Client: My target is primosomal replication protein N from Betaproteobacteria, and my binder is an antibody Fv. Where do they meet?

Target sequence: MNRVDLIAHVEEISPLRYTPSGLPVVEFRLIHESETEEAGIVRKVRLNLKSIAVGILAEKLIRQPLHTSLLFSGFLASGKNSKSVIFHIHSYQTVS

Starting design: VH: QVQLQQSGPELEKPGASVKISCKASGYTYDGFAFNWVKQSHGKSLEWIGLIDHETGLTSYNQKFRGKATLTVDKSSSTAYMDLLSLTSEDSAVYFCAREDFFNTTDIYWGSGTPVTVSS VL: DIELTQSPAIMSASPGEKVTMTCSASSSGNYLHWYQQKSGTSPKRWIYDASKLDSGVPGRFSGSGSGNSYSLTISSVEAEDDATYYCQQGRQLPATFGSGTKVEIK

Computed backbone of the complex, before any changes:
Amino acid sequence: MNRVDLIAHVEEISPLRYTPSGLPVVEFRLIHESETEEAGIVRKVRLNLKSIAVGILAEKLIRQPLHTSLLFSGFLASGKNSKSVIFHIHSYQTVS
Amino acid sequence: QVQLQQSGPELEKPGASVKISCKASGYTYDGFAFNWVKQSHGKSLEWIGLIDHETGLTSYNQKFRGKATLTVDKSSSTAYMDLLSLTSEDSAVYFCAREDFFNTTDIYWGSGTPVTVSS
Amino acid sequence: DIELTQSPAIMSASPGEKVTMTCSASSSGNYLHWYQQKSGTSPKRWIYDASKLDSGVPGRFSGSGSGNSYSLTISSVEAEDDATYYCQQGRQLPATFGSGTKVEIK
Repeated sequence: MNRVDLIAHVEEISPLRYTPSGLPVVEFRLIHESETEEAGIVRKVRLNLKSIAVGILAEKLIRQPLHTSLLFSGFLASGKNSKSVIFHIHSYQTVS
Repeated sequence: QVQLQQSGPELEKPGASVKISCKASGYTYDGFAFNWVKQSHGKSLEWIGLIDHETGLTSYNQKFRGKATLTVDKSSSTAYMDLLSLTSEDSAVYFCAREDFFNTTDIYWGSGTPVTVSS
Repeated sequence: DIELTQSPAIMSASPGEKVTMTCSASSSGNYLHWYQQKSGTSPKRWIYDASKLDSGVPGRFSGSGSGNSYSLTISSVEAEDDATYYCQQGRQLPATFGSGTKVEIK
């Protein structure tokens, strides 16, 4: 199973690009901040995650106001470099 | 090297259904979609639709809704197209093509699957 | 759907001649691609984004245009250029193709 739910906001978003068939694609950066307990110690977590959306979702996301916290759902995969990770979103919703 | 292997020729009678396949290999994981394209003898190319390899999300040319159904098997990197209720107008060569979401200039074509519908 | 109209449908040329074919779009597009297809083979993308040659494409080929009007030019045709050339728009789903220009080399 490879499913990730992440509360984050969009920090940077690229212009739309199109595949040869005309499928819209957008790349963006998600910022997540939280606190968690690890081995009895509170740890502050900050994540800057390269992300991608395709199709209708890409068109929707390009119109989303930056810096608004949303719940993103998707999966993680290797990028072009096998050491890099990209979050592929398939949906998002408001958190309140 | 990216390769697309399509299933072999099909000969069917009117009213039957056929399922053809396209297997992608020779790549590391990237986000990509399979596209399907129809070419009737001596005619231009018609885009049927696409399917996201990972999510199974589809987009169809309205002309082919009800005629074609796209599916994918993620574990084998194989896309399938079902053609339903065949008529002689479905006789064509069907191509698959792979397009990459990260390198959006890339496209790779299969060799095509001939489908012949005859009474 | 974006409609593509190619002209001419068929043309003949002798080796060494310059040929030009056109593709007209029903709305403004900026991701116009060209395919070459020889009889009995898969289409092969030849030019992408109006003017960029795909890998292995001879330098005698060029593409130009923007908005609604695009062209493919072969500066000096060779026997191997005998094929049908299709334009394809990649701006909006569904992807659409022109009806083709068949180039016959005498």

Consultant: The site covers the target's turn from T19 to L23, neighbouring strands carrying R17, Y18, V25, I52, V54, F75, I86 and H88, and a loop at G79 and K80. Numbering is sequential along each chain, not an antibody scheme. All structures and changes in binding here are computed, not measured.

Client: Does heavy-chain E54A make the binder stick better?

Consultant: Yes, it improves predicted binding. In CDR-H2, alanine rests against target F75 as glutamate did, and the backbone of heavy-chain F102 gains a hydrogen bond to target R17. Removing a charge beside an aromatic ring may be what helps. This mutant becomes the working design.

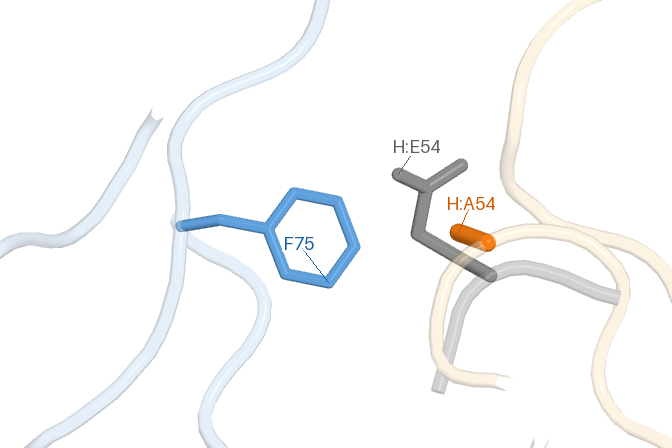
Heavy-chain E54A beside target F75, with the old side chain gray, the new one orange and target residues blue. Each close-up shows one of several predicted models, with close polar atoms joined by dashes; the discussion ignores those that don't recur across predictions.

Client: What does heavy-chain Y29F do to complex formation?

Consultant: It is predicted to leave it about unchanged. The CDR-H1 ring still touches target K80 but leaves G79, and heavy-chain F102 loses its bond to target R17. Neither that bond nor the hydroxyl seems essential. The working design keeps tyrosine.

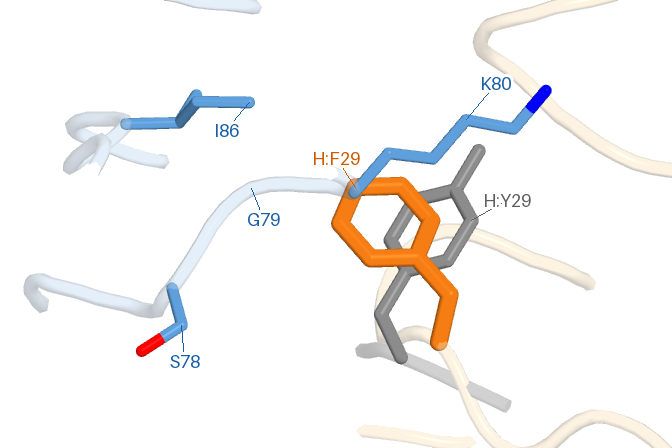
Heavy-chain Y29F with target S78, G79, K80 and I86.

Client: Is heavy-chain Y29D and E99S with light-chain R91F better, worse or the same?

Consultant: Far worse, by prediction. No reliable bound arrangement emerges, so the new contacts are unknown. In the working design, heavy-chain Y29 touches target G79 and K80, heavy-chain E99 hydrogen-bonds to target T19 and S21, and light-chain R91 to target Y18. Losing those polar partners plausibly hurts, but the swaps cannot be judged separately.

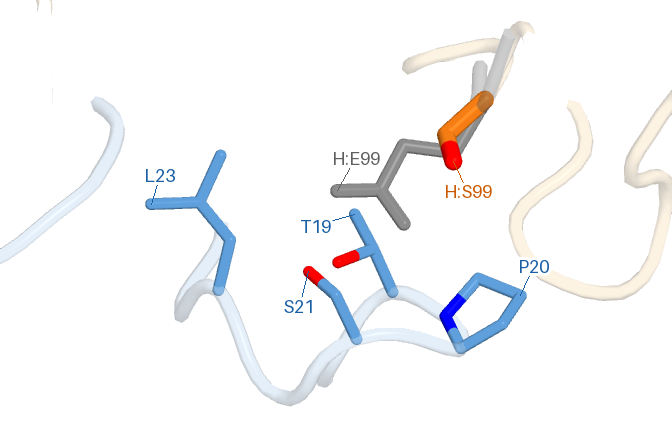
Heavy-chain E99S, laid onto the earlier pose, with target T19, P20, S21 and L23.

Client: Does heavy-chain L50I tighten binding?

Consultant: No, predicted binding stays roughly where it was. Either hydrophobic isomer in CDR-H2 covers target L23. Heavy-chain F102 and T104 lose contacts with target R17, at no evident cost. Leucine stays.

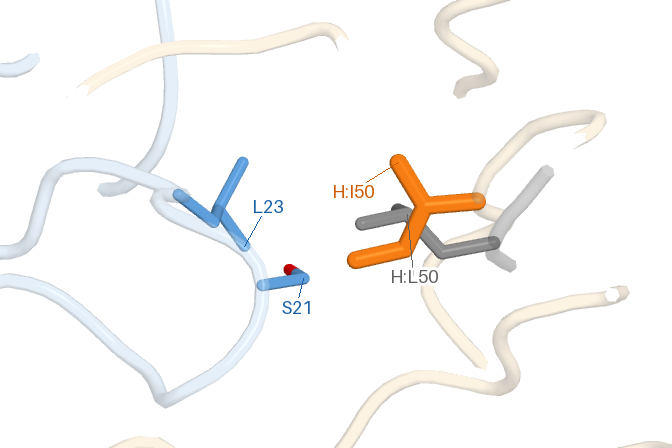
Heavy-chain L50I with target S21 and L23.

Client: What is the prediction for light-chain Q88R?

Consultant: Complex formation is predicted to be strongly disfavoured. The CDR-L3 glutamine hydrogen-bonds to the backbone of target P20, whereas the mutant cannot be placed with confidence. A longer, charged side chain probably fits poorly so close to the turn.

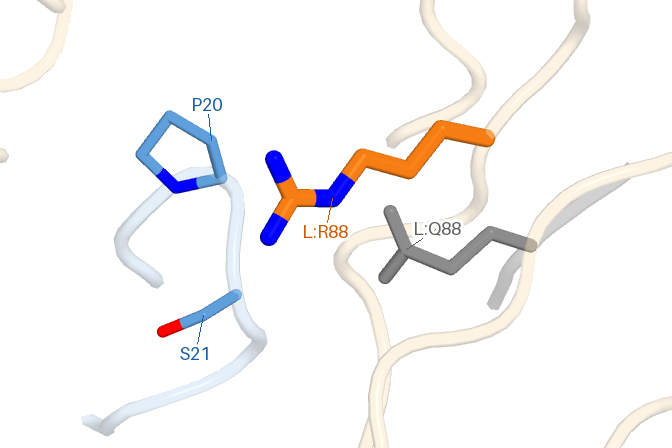
Light-chain Q88R with target P20 and S21.

Client: How does heavy-chain Y29R, N35S and L50R compare with the working design?

Consultant: Its expected binding is far worse, with no dependable docking. The original residues respectively touch target G79 and K80, hydrogen-bond to target S21, and cover target L23. Serine may fall short of its partner, and arginines may sit badly beside lysine and leucine, but none is tested alone.

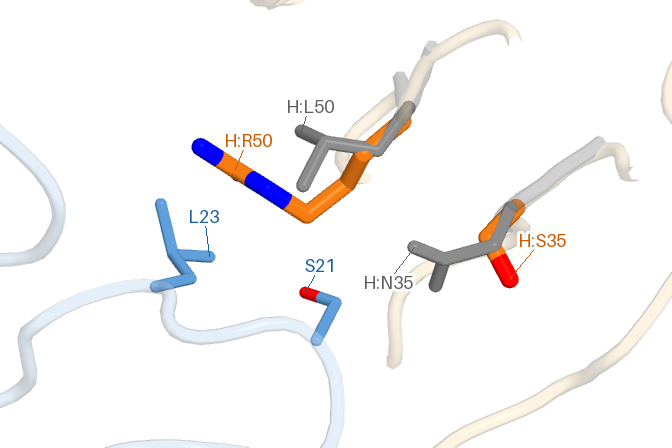
Heavy-chain L50R and N35S, laid onto the earlier pose, with target S21 and L23.

Client: Does heavy-chain Y29D with light-chain G90A and A95V help?

Consultant: No, it makes predicted binding much worse and leaves the binder's position uncertain. In CDR-L3, G90 skims the target from Y18 to G22, and A95 sits against target S21, so larger residues may crowd the turn. Heavy-chain Y29D also removes the ring beside target K80 and could share the blame.

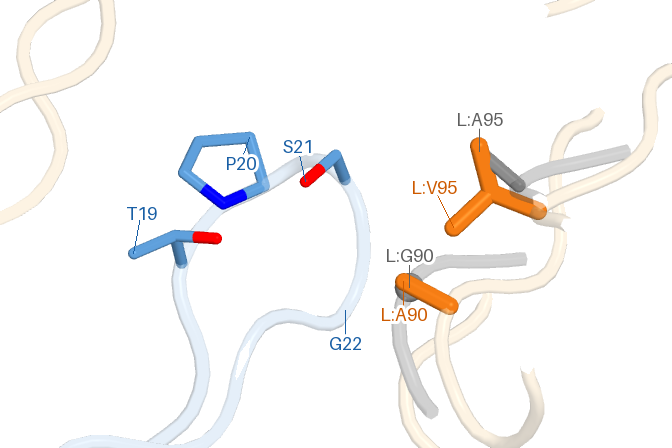
Light-chain G90A and A95V, laid onto the earlier pose, with target T19 through G22.

Client: How does light-chain R91T affect complex formation?

Consultant: It is predicted to be heavily disfavoured. Arginine in CDR-L3 hydrogen-bonds to target Y18, while threonine only grazes Y18 and G22. Heavy-chain N35, F102 and T104 also lose contacts with target S21, R17 and V25, respectively. Arginine's reach seems to steady the wider interface.

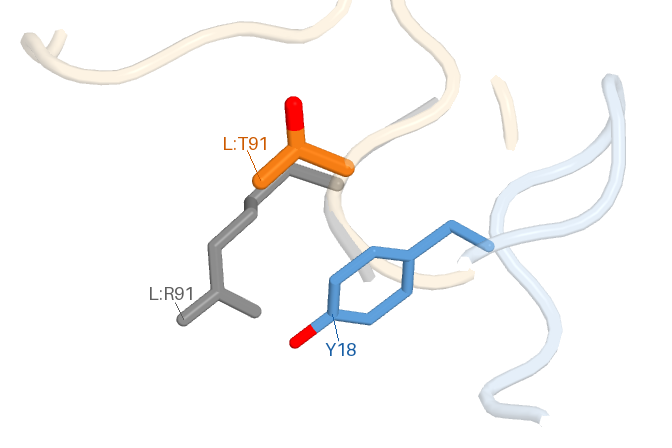
Light-chain R91T with target Y18.

Client: Is heavy-chain F102Y better, worse or the same?

Consultant: Better, in the prediction. In CDR-H3, phenylalanine lies against target E27, I52 and I86. Tyrosine keeps the latter two, adds target G79, K80 and H88, and hydrogen-bonds to H88 and the backbone of S78. Its own backbone bonds to target K80 instead of R17, and heavy-chain F101 also loses a backbone bond to R17. The hydroxyl probably lets one ring serve both a hydrophobic patch and its polar rim. The swap joins heavy-chain E54A in the working design.

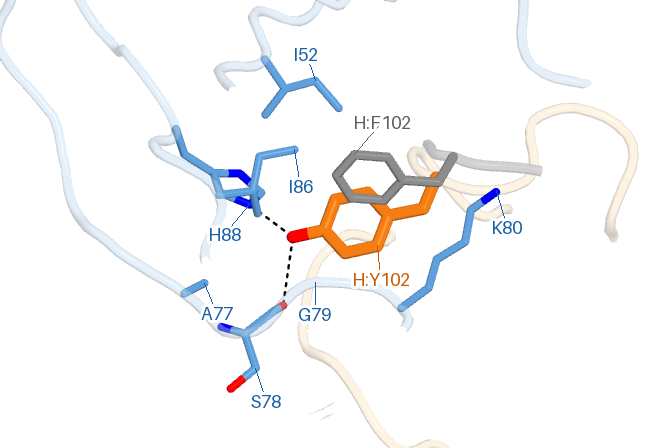
Heavy-chain F102Y with target I52, S78, G79, K80, I86 and H88.

Client: Does light-chain L93F improve the grip?

Consultant: No, it makes modelled binding worse. The CDR-L3 leucine nestles against target S21, G22 and L23, but phenylalanine finds no lasting contact. Heavy-chain W47 now meets target S21, apparently without compensating. A rigid ring may follow this turn less well than a branched chain.

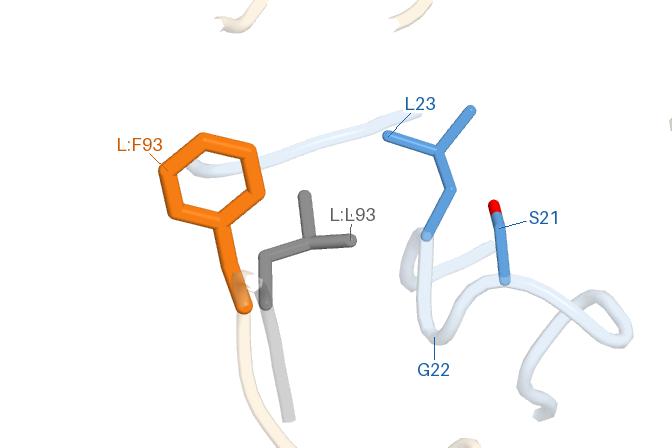
Light-chain L93F with target S21, G22 and L23.

Client: What do you expect from heavy-chain D100T and F101Y with light-chain L93Y?

Consultant: Complex formation is predicted to be strongly disfavoured, and the binder shifts. Heavy-chain F101 covers target L23, V25 and V54; tyrosine keeps only V25 and adds a backbone bond to target R17. Heavy-chain position 100 loses its faint touch on target T19, and light-chain Y93 retains only target L23. Heavy-chain W47 gains target S21, but heavy-chain T55 leaves target F75, and heavy-chain Y102 leaves target I52 and G79. A hydroxyl may be unwelcome on the hydrophobic patch, though another ring at light-chain 93 is also suspect.

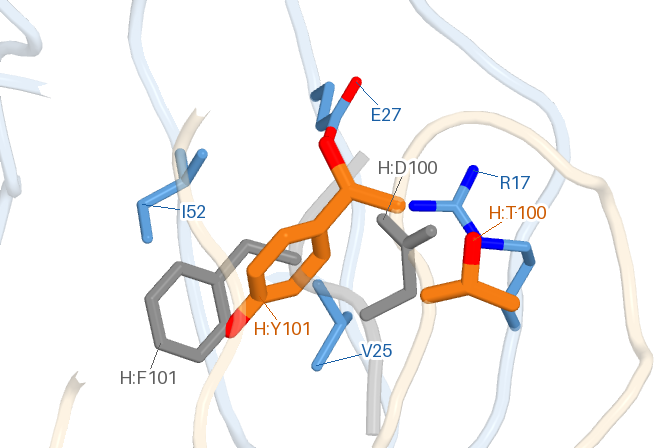
Heavy-chain F101Y and D100T, with the old binder laid onto the new pose, beside target R17, V25, E27 and I52.

Client: Where does heavy-chain D106E stand against the working design?

Consultant: About the same in computed binding. The CDR-H3 aspartate just brushes target P20, while glutamate forms a salt bridge with target K80, as heavy-chain D100 now does too. The cost of taking charges out of water may cancel their attraction. The swap is not kept here.

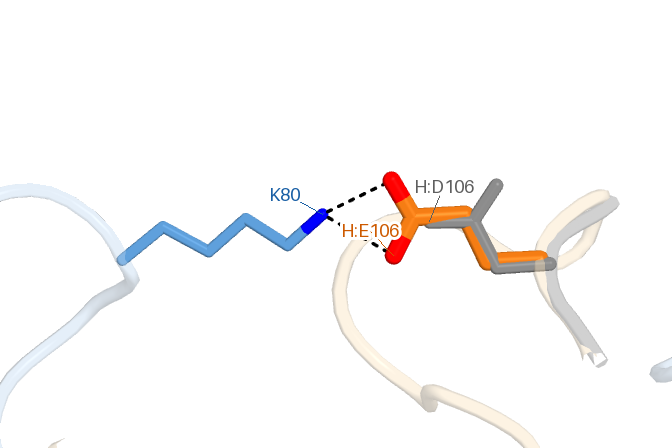
Heavy-chain D106E with target K80.

Client: Do heavy-chain L50N, N103F and T104L make it stick better?

Consultant: No, predicted binding is much worse. Heavy-chain N50 only skims target S21 and L23, where leucine sat firmly on L23. Heavy-chain F103 leans more closely on target K80, and heavy-chain L104 keeps target R17 and V25 but loses T19. Target S21 gains contact with heavy-chain E99 and loses light-chain L93, while target K80 loses heavy-chain Y29. Poorer hydrophobic cover of target L23 is one possible cause among these.

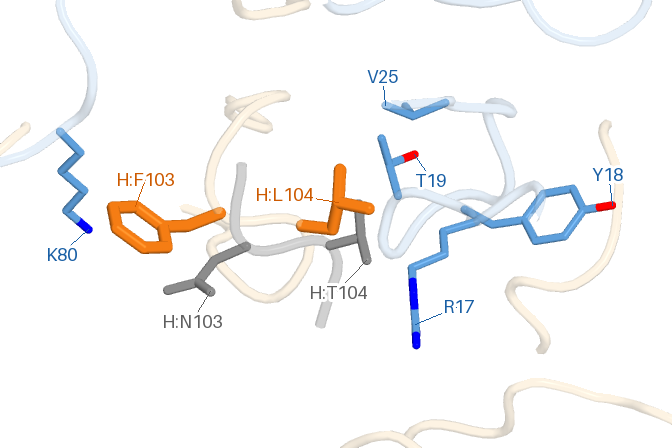
Heavy-chain T104L and N103F with target R17, Y18, T19, V25 and K80.

Client: What is the outcome of heavy-chain T105K?

Consultant: It is predicted to leave complex formation essentially unaffected. Both residues make only glancing contact with target P20, so this CDR-H3 side chain probably contributes little. Threonine stays.

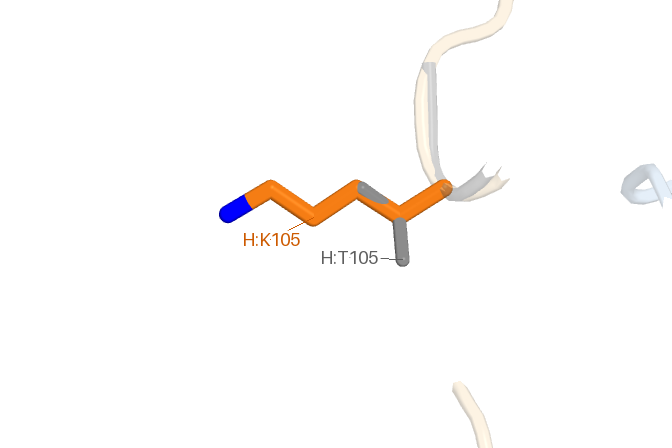
Heavy-chain T105K, with no target residue close enough to be drawn.

Client: Is heavy-chain D100S, N103D and D106E better, worse or the same?

Consultant: Better, as modelled, and all three are kept. Heavy-chain position 103 goes from a faint touch on target K80 to a salt bridge. Heavy-chain 100 and 106 still only graze target T19 and P20, respectively. The bridge is a tempting explanation, but bridges to that lysine brought no gain with D106E alone. Placement of the charge may matter, and no single swap can take the credit.

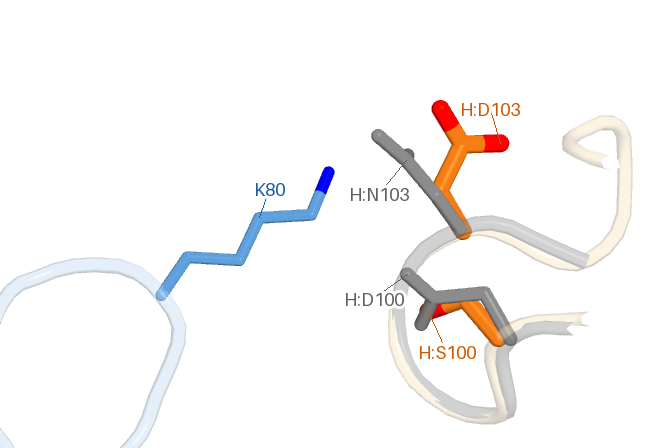
Heavy-chain N103D and D100S with target K80.

Client: Which design is best overall?

Consultant: The one carrying heavy-chain E54A, D100S, F102Y, N103D and D106E, with the light chain unchanged. Its predicted binding is far better than the starting design's, and its interface is modelled with confidence.

Final design: VH: QVQLQQSGPELEKPGASVKISCKASGYTYDGFAFNWVKQSHGKSLEWIGLIDHATGLTSYNQKFRGKATLTVDKSSSTAYMDLLSLTSEDSAVYFCARESFYDTTEIYWGSGTPVTVSS VL: DIELTQSPAIMSASPGEKVTMTCSASSSGNYLHWYQQKSGTSPKRWIYDASKLDSGVPGRFSGSGSGNSYSLTISSVEAEDDATYYCQQGRQLPATFGSGTKVEIK

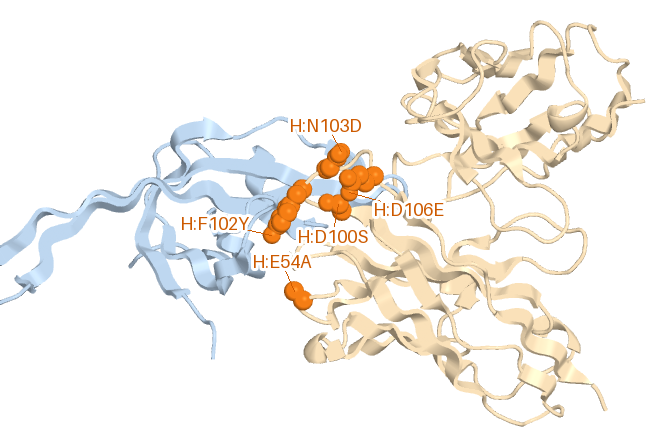
The whole final complex, with the target pale blue, the binder pale orange and side chains that differ from the start as orange spheres.

Client: So what does this target want from a binder?

Consultant: The predictions favour a close fit around the target's turn, with hydrogen bonds from light-chain R91 to target Y18, light-chain Q88 to the target P20 backbone, and heavy-chain N35 and E99 to target S21. Single swaps support the first two. The heavy-chain pair, like small residues at light-chain 90 and 95, has support only from contacts and combined swaps.

They also favour branched hydrophobic residues against target L23: leucine at light-chain 93, and leucine or isoleucine at heavy-chain 50. Heavy-chain F101 covers target V25 and V54. The clearest predicted gains come from alanine at heavy-chain 54 beside target F75, and tyrosine at heavy-chain 102 reaching target S78 and H88. An acid at heavy-chain 103 may help beside target K80.

The predictions argue against arginine at light-chain 88, threonine at light-chain 91 and aromatic rings at light-chain 93, and against assuming that every added salt bridge strengthens binding.